Biochemist: The target is tRNA 2-thiouridine synthesizing protein C from Marinagarivorans: MQPCDLLFIFRHSPYGSSLGREGLEAALAAGAFEQNMAILFLDDGVFQLISNQAAEAIQRKSHQKMSAALPLFGIDTLYAASDSLKARNLDADATTLDVQLLSTDEIRTLMNSAKTVLSF

The starting nanobody, numbered sequentially, is: QVQLQESGGGLVQAGDSLRLSCAASGRTSSIVAMGWFRQAPGKEREFVAGILVDTGGAHYADFVKGRFTISRDNVKNTVYLQMNSLKPEDTAVYYCAADTLTENSRSPKAKIYWGQGTQVTVSS

Modelled complex:
Amino acid sequence: MQPCDLLFIFRHSPYGSSLGREGLEAALAAGAFEQNMAILFLDDGVFQLISNQAAEAIQRKSHQKMSAALPLFGIDTLYAASDSLKARNLDADATTLDVQLLSTDEIRTLMNSAKTVLSF
Amino acid sequence: QVQLQESGGGLVQAGDSLRLSCAASGRTSSIVAMGWFRQAPGKEREFVAGILVDTGGAHYADFVKGRFTISRDNVKNTVYLQMNSLKPEDTAVYYCAADTLTENSRSPKAKIYWGQGTQVTVSS
């Protein structure tokens, strides 16, 4: 786990609201200005890392394609809360993005060391 | 599954322009974004510019914004980097990258494919 200047925390599912999309667009825009940023997927935000292939709506494919582009845009420090995945019975090996799993203590350290934290 | 071929690099003088091209072949339907990275001697590879396939949205690293423009030809699966007002600091190997997402897997995974790089040298 690396300290960062700007930490985005994604807390919401890609379903049922625009917060996931707004967070992704904000992170992509911020990536143009901040070389030392990271994204943490926490709580329901871990659903943004999981593909649902059955009856997939076009909107879900668009969100999934946009999030898959994060590493290409230089946003490759990606974390996920281990406890959030476990609580939701989600397989950490099946995530669409390569993420580093963090414990609750590591998340606390990350949040405390970041200069700026934005939550979505 | 995706192959990338860069071209257009070379030796130029400060203030000159150069246009890089990158052609993608193979399973190009899986590409969700294309872009450019660069690596100067003794430095880590760094993001330069990227473009989303579905929206055409382009994003630039802060150090090149305003001087470089990324564009894409959807028919040819080719991305371009127009580099204007080049500086000696822009000297690097420039790598094309394509970010893919496999649609027919039970666990689709994002993966980046890289070109072999093209040298850009800017002399003062």

Where does it sit?

Structural biologist: Its framework and CDR2 cover the target's helical L28, L72 and F73, while CDR3 reaches target loops at S51 and A94 to D98. All structures and binding effects here are computed, not measured.

Biochemist: Round one is R106G+S107Y+P108L in CDR3. R106 has no steady partner, S107 touches target A94, and P108 target S51. Is this predicted to benefit binding?

Structural biologist: Yes, and it becomes the parent. Y107 hydrogen-bonds to the target's D93 backbone and lies against A94 and T95. L108's backbone bonds to target S51, and binder D99 to target A69's backbone. The loop probably settles better, though no single mutation can take credit.

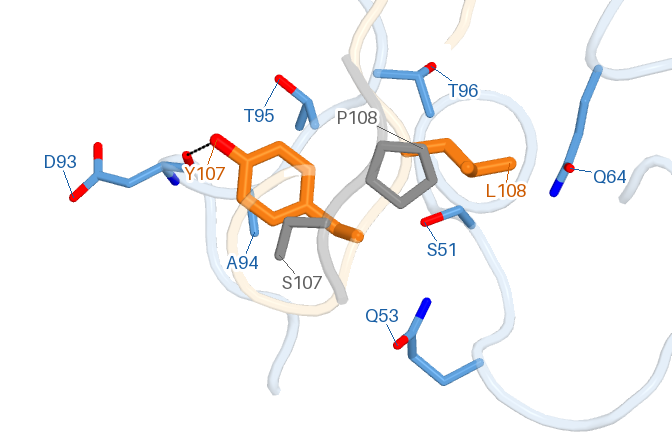
P108L and S107Y near target S51 and D93, with old side chains gray, new ones orange and target residues blue. In every panel, a dashed line is a polar contact in that particular model; some don't hold up in repeat predictions, and the text doesn't count them.

Biochemist: In G35F+A97T+D99S+G106V, G35 and A97 graze target L72, D99 contacts target A69 and L72, and G106 grazes target Q53. What's the predicted effect?

Structural biologist: Strongly negative, with no reliable pose. Added bulk at binder positions 35 and 97 may crowd target L72.

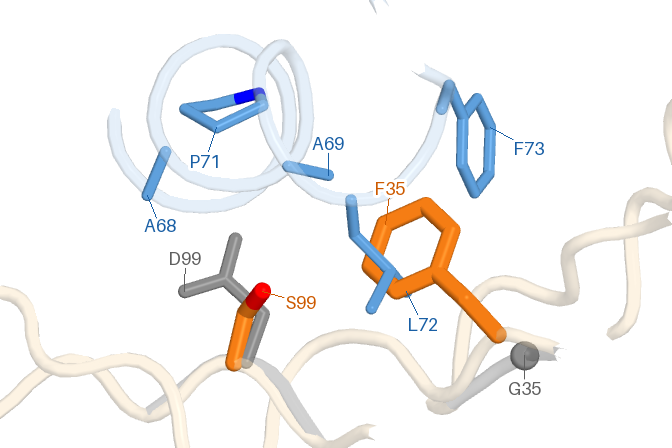
D99S and G35F overlaid on the parent's pose, near target A69 and L72.

Biochemist: Take Y107F+L108F+K109R. Y107 and L108 hold target D93 and S51; K109 bonds to the target's T95 backbone and pairs with D98. Is the prediction better, worse or a tie?

Structural biologist: Far worse. No dependable pose emerges, so contacts cannot explain it. Losing the tyrosine hydroxyl might contribute.

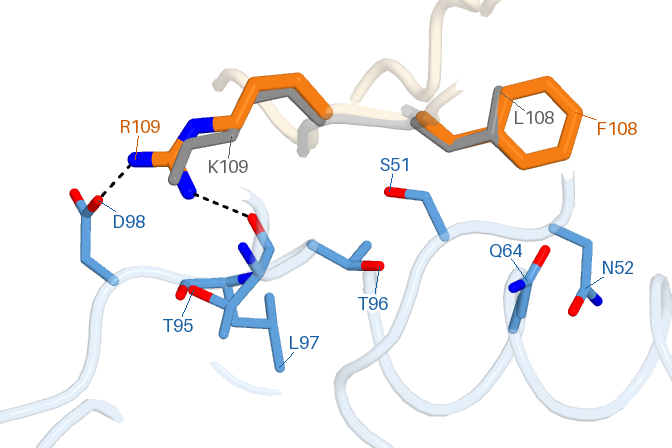
K109R and L108F near target S51, T95 and D98.

Biochemist: With L52F+D99A+I112M, CDR2's L52 touches target F73, D99 target A69 and L72, and I112 target P71 and L72. Should we expect a benefit?

Structural biologist: Yes, this is the new parent. F52 spans target L28, M66, A69 and F73, plausibly filling a hydrophobic patch that leucine only partly covers. A99 gives up the hydrogen bond but stays against target L72, perhaps sparing it a charged neighbour. M112 keeps isoleucine's partners, and framework F37 and F47 reach target G74, although K109 loses its salt bridge.

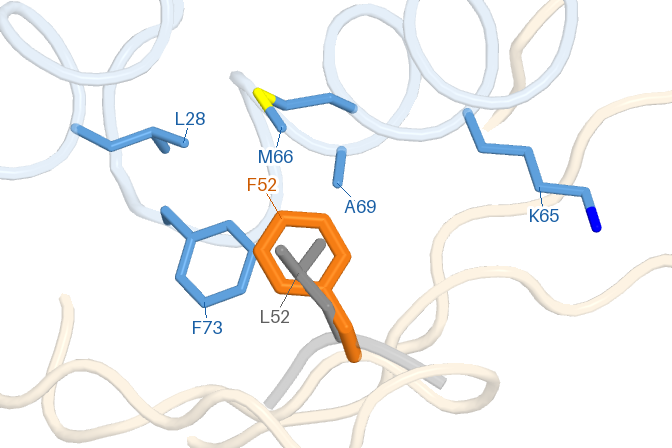
L52F among target L28, M66, A69 and F73.

Biochemist: In V53W+D54E+E103R+S105G, D54 pairs with target K65, E103 grazes target Q53, and the others lack steady partners. The computed effect?

Structural biologist: Positive, so these carry forward. R103 forms a salt bridge with target E56, which L108 now touches too, though Y107 and L108 shed some other packing. E54 keeps target K65, and K109 regains target D98. W53 and G105 make no steady contact, so better charge pairing is a likely explanation.

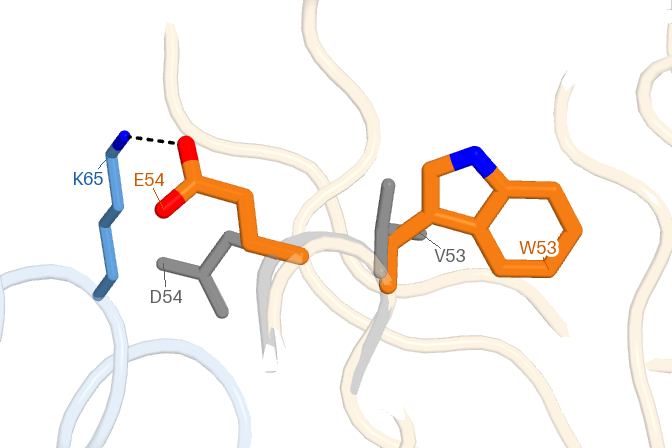
D54E and V53W with target K65.

Biochemist: How would you tag the prediction for A97E+L101R+Y107F? A97 grazes target L72, L101 rests on target Q64, K65 and A68, and Y107 contacts target D93 and A94.

Structural biologist: Far worse, without a credible pose. Arginine may repel target K65, and glutamate may bury a charge near target L72.

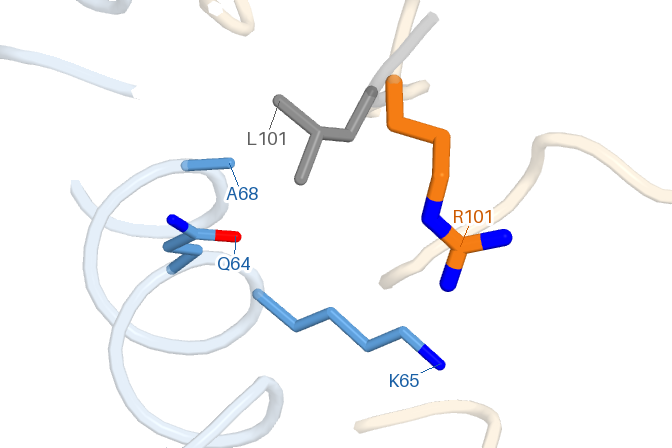
L101R overlaid on the parent's pose, near target Q64, K65 and A68.

Biochemist: F52Y+L101I+L108G alters the ring on the hydrophobic patch, the leucine beside target K65, and the leucine against target S51 and E56. Is it beneficial in the model?

Structural biologist: No, it is very detrimental. Y52 loses target L28 and M66, I101 loses target K65, and G108 keeps only its backbone bond. Binder H59 also leaves target L28. The patch may tolerate a hydroxyl poorly.

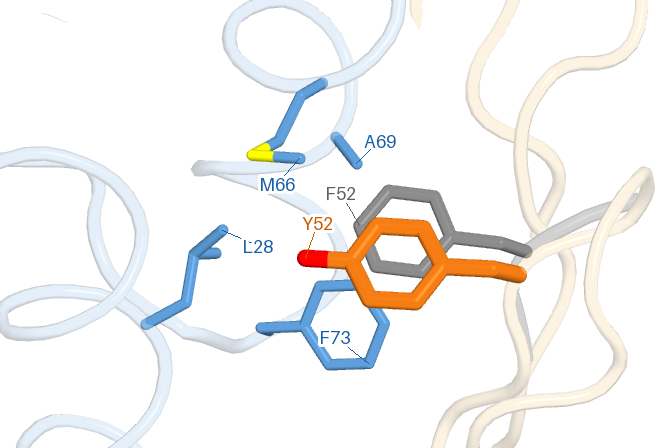
F52Y with target L28, M66, A69 and F73.

Biochemist: In F52I+G106V+K109E, F52 covers that patch, G106 grazes target S51, and K109 holds target T95 and D98. What effect is expected?

Structural biologist: Strongly negative. The pose shifts, I52 retains only target F73, and E109 merely brushes target E25. Repulsion from target D98 and reduced hydrophobic coverage could both contribute.

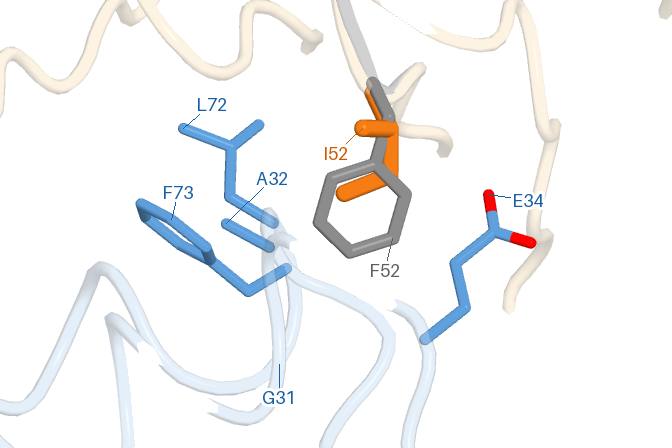
F52I near target L72 and F73, with the parent overlaid on the new pose.

Biochemist: For R103L+Y107I+L108P, the old side chains meet target E56, D93 and S51, respectively. Predicted better, worse or tied?

Structural biologist: Far worse. L103 has no steady partner, while I107 and P108 keep some packing but lose their hydrogen bonds. K109 trades its salt bridge for target D93's backbone. Nonpolar contact apparently cannot replace these polar links.

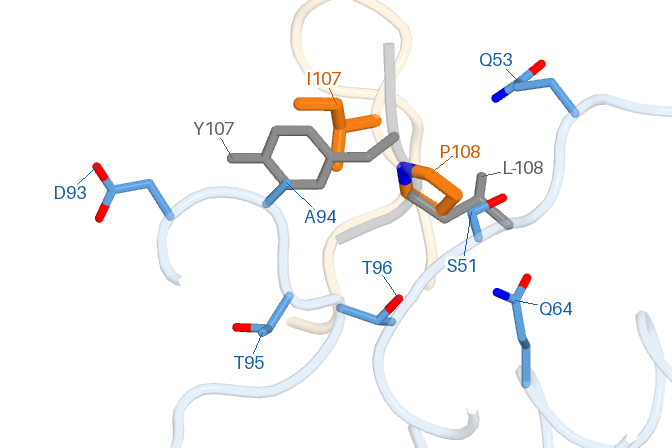
L108P and Y107I near target S51, D93 and A94.

Biochemist: F52G+Y107P+L108P replaces the ring on target F73 and the residues bonded to target D93 and S51. Is it predicted to help?

Structural biologist: No, it hurts greatly, and the placement is uncertain. Glycine presumably leaves the patch bare, while consecutive prolines may distort CDR3.

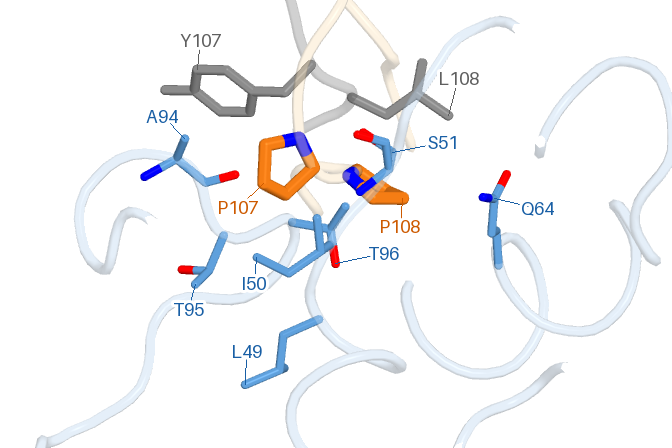
L108P and Y107P overlaid on the parent's pose, near target S51 and A94.

Biochemist: In M34W+E54W+Y107I, CDR1's M34 grazes target L72, E54 pairs with target K65, and Y107 bonds to target D93. What's the modelled effect?

Structural biologist: Strongly negative, with no trustworthy pose. Tryptophan cannot form E54's salt bridge, and at position 34 it may strain the nanobody's core.

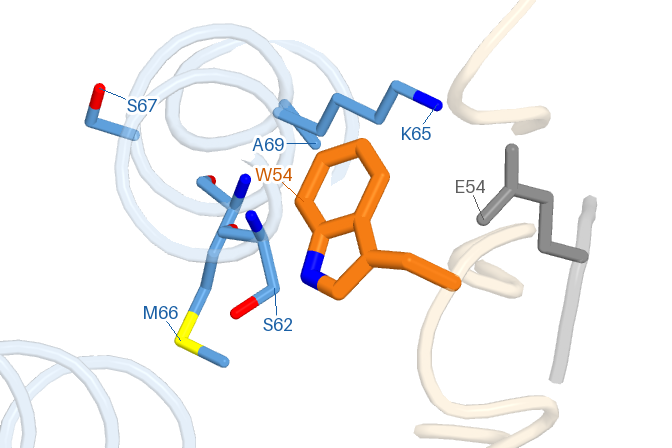
E54W overlaid on the parent's pose, near target K65 and M66.

Biochemist: Tag the prediction for F52V+L108F+K109F. The old residues meet the target's hydrophobic patch, S51 and D98, respectively.

Structural biologist: Far worse, and no clear pose results. Valine probably covers too little, and phenylalanine offers no charge to target D98.

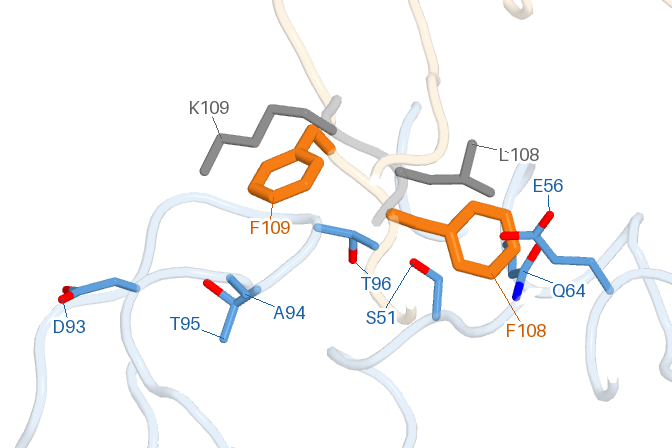
L108F and K109F overlaid on the parent's pose, near target S51 and T95.

Biochemist: With F52H+A99G+K109R, F52 covers the patch, A99 touches target L72, and K109 holds target T95 and D98. Is a benefit expected?

Structural biologist: No, a large loss. H52 touches target E34 instead, G99 only skims target L72 and F73, and R109 pairs with target E25. Binder R103 loses its salt bridge. Histidine may be too polar for the patch.

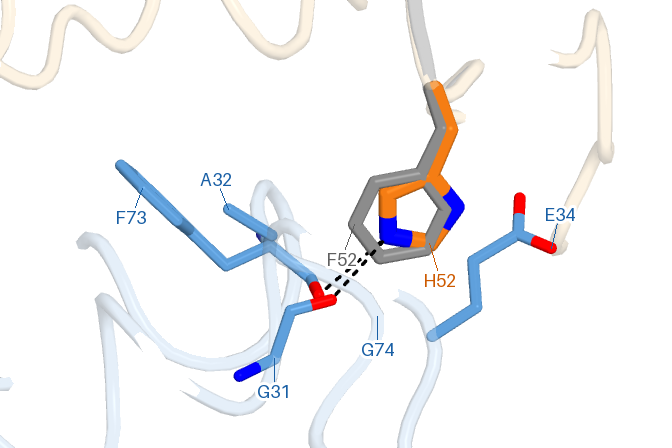
F52H near target E34 and F73, with the parent overlaid on the new pose.

Biochemist: G106P+Y107F+L108F+K109R rewrites the stretch contacting target S51, D93, T95 and D98. The predicted effect?

Structural biologist: Negative. R109 preserves lysine's interactions and F108 keeps the backbone bond, but F107 loses target D93, and both F108 and R103 lack contact with target E56. The missing hydroxyl and a stiffer loop are plausible causes.

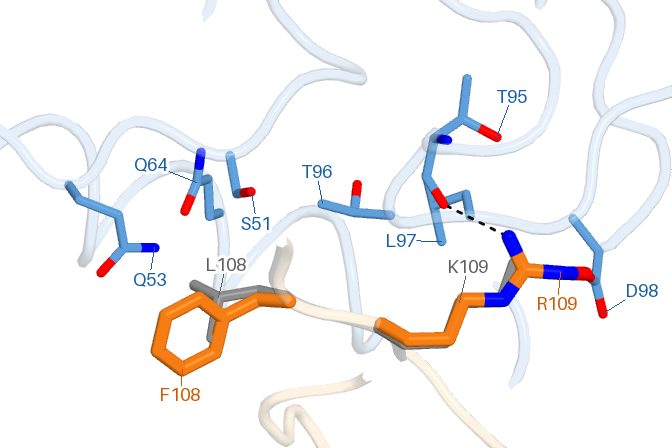
L108F and K109R near target S51, T95 and D98.

Biochemist: In G50A+F52G+L108T+K109N, G50 grazes target L72 and F73, F52 covers the patch, and L108 and K109 hold target S51 and D98. Better, worse or tied in the model?

Structural biologist: Far worse, with no convincing placement. Removing both the ring and the charge probably weakens separate parts of the interface.

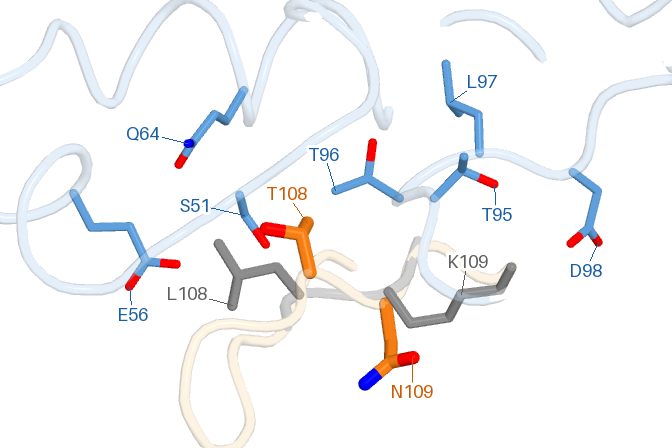
L108T and K109N overlaid on the parent's pose, near target S51 and D98.

Biochemist: Which design comes out best?

Structural biologist: The one carrying the mutations from rounds one, four and five, predicted to be far better than the start, with a confidently modelled interface: QVQLQESGGGLVQAGDSLRLSCAASGRTSSIVAMGWFRQAPGKEREFVAGIFWETGGAHYADFVKGRFTISRDNVKNTVYLQMNSLKPEDTAVYYCAAATLTRNGGYLKAKMYWGQGTQVTVSS

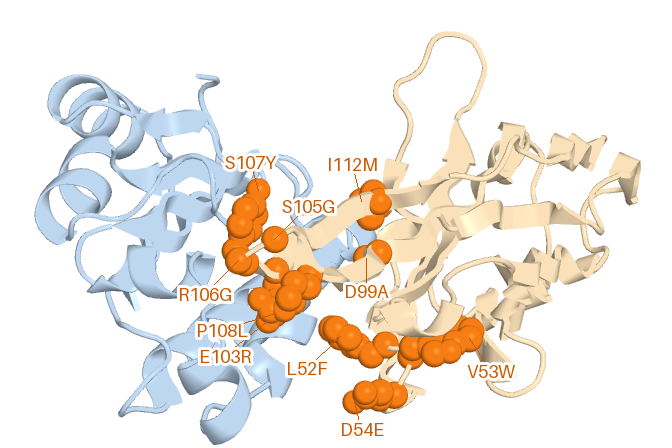
The final complex, with the target pale blue, the binder pale orange and mutated side chains as orange spheres.

Biochemist: So what does this target want?

Structural biologist: The predictions favor hydrophobic cover for the target's helices: binder F52 over target L28, M66, A69 and F73, binder F37, F47, A99 and M112 around target L72, and binder L101 against target A68. Around that core they favor complementary charges, with binder E54, R103 and K109 facing target K65, E56 and D98. Along the target's loops, they favor hydrogen bonds from Y107 and the backbones of L108 and A110.

Because the mutations come in groups, individual preferences remain inferences. Still, the predictions disfavor smaller or more polar residues at binder position 52, added bulk or charge beside target L72, losing the tyrosine at 107, and removing the positive charge at 103 or 109.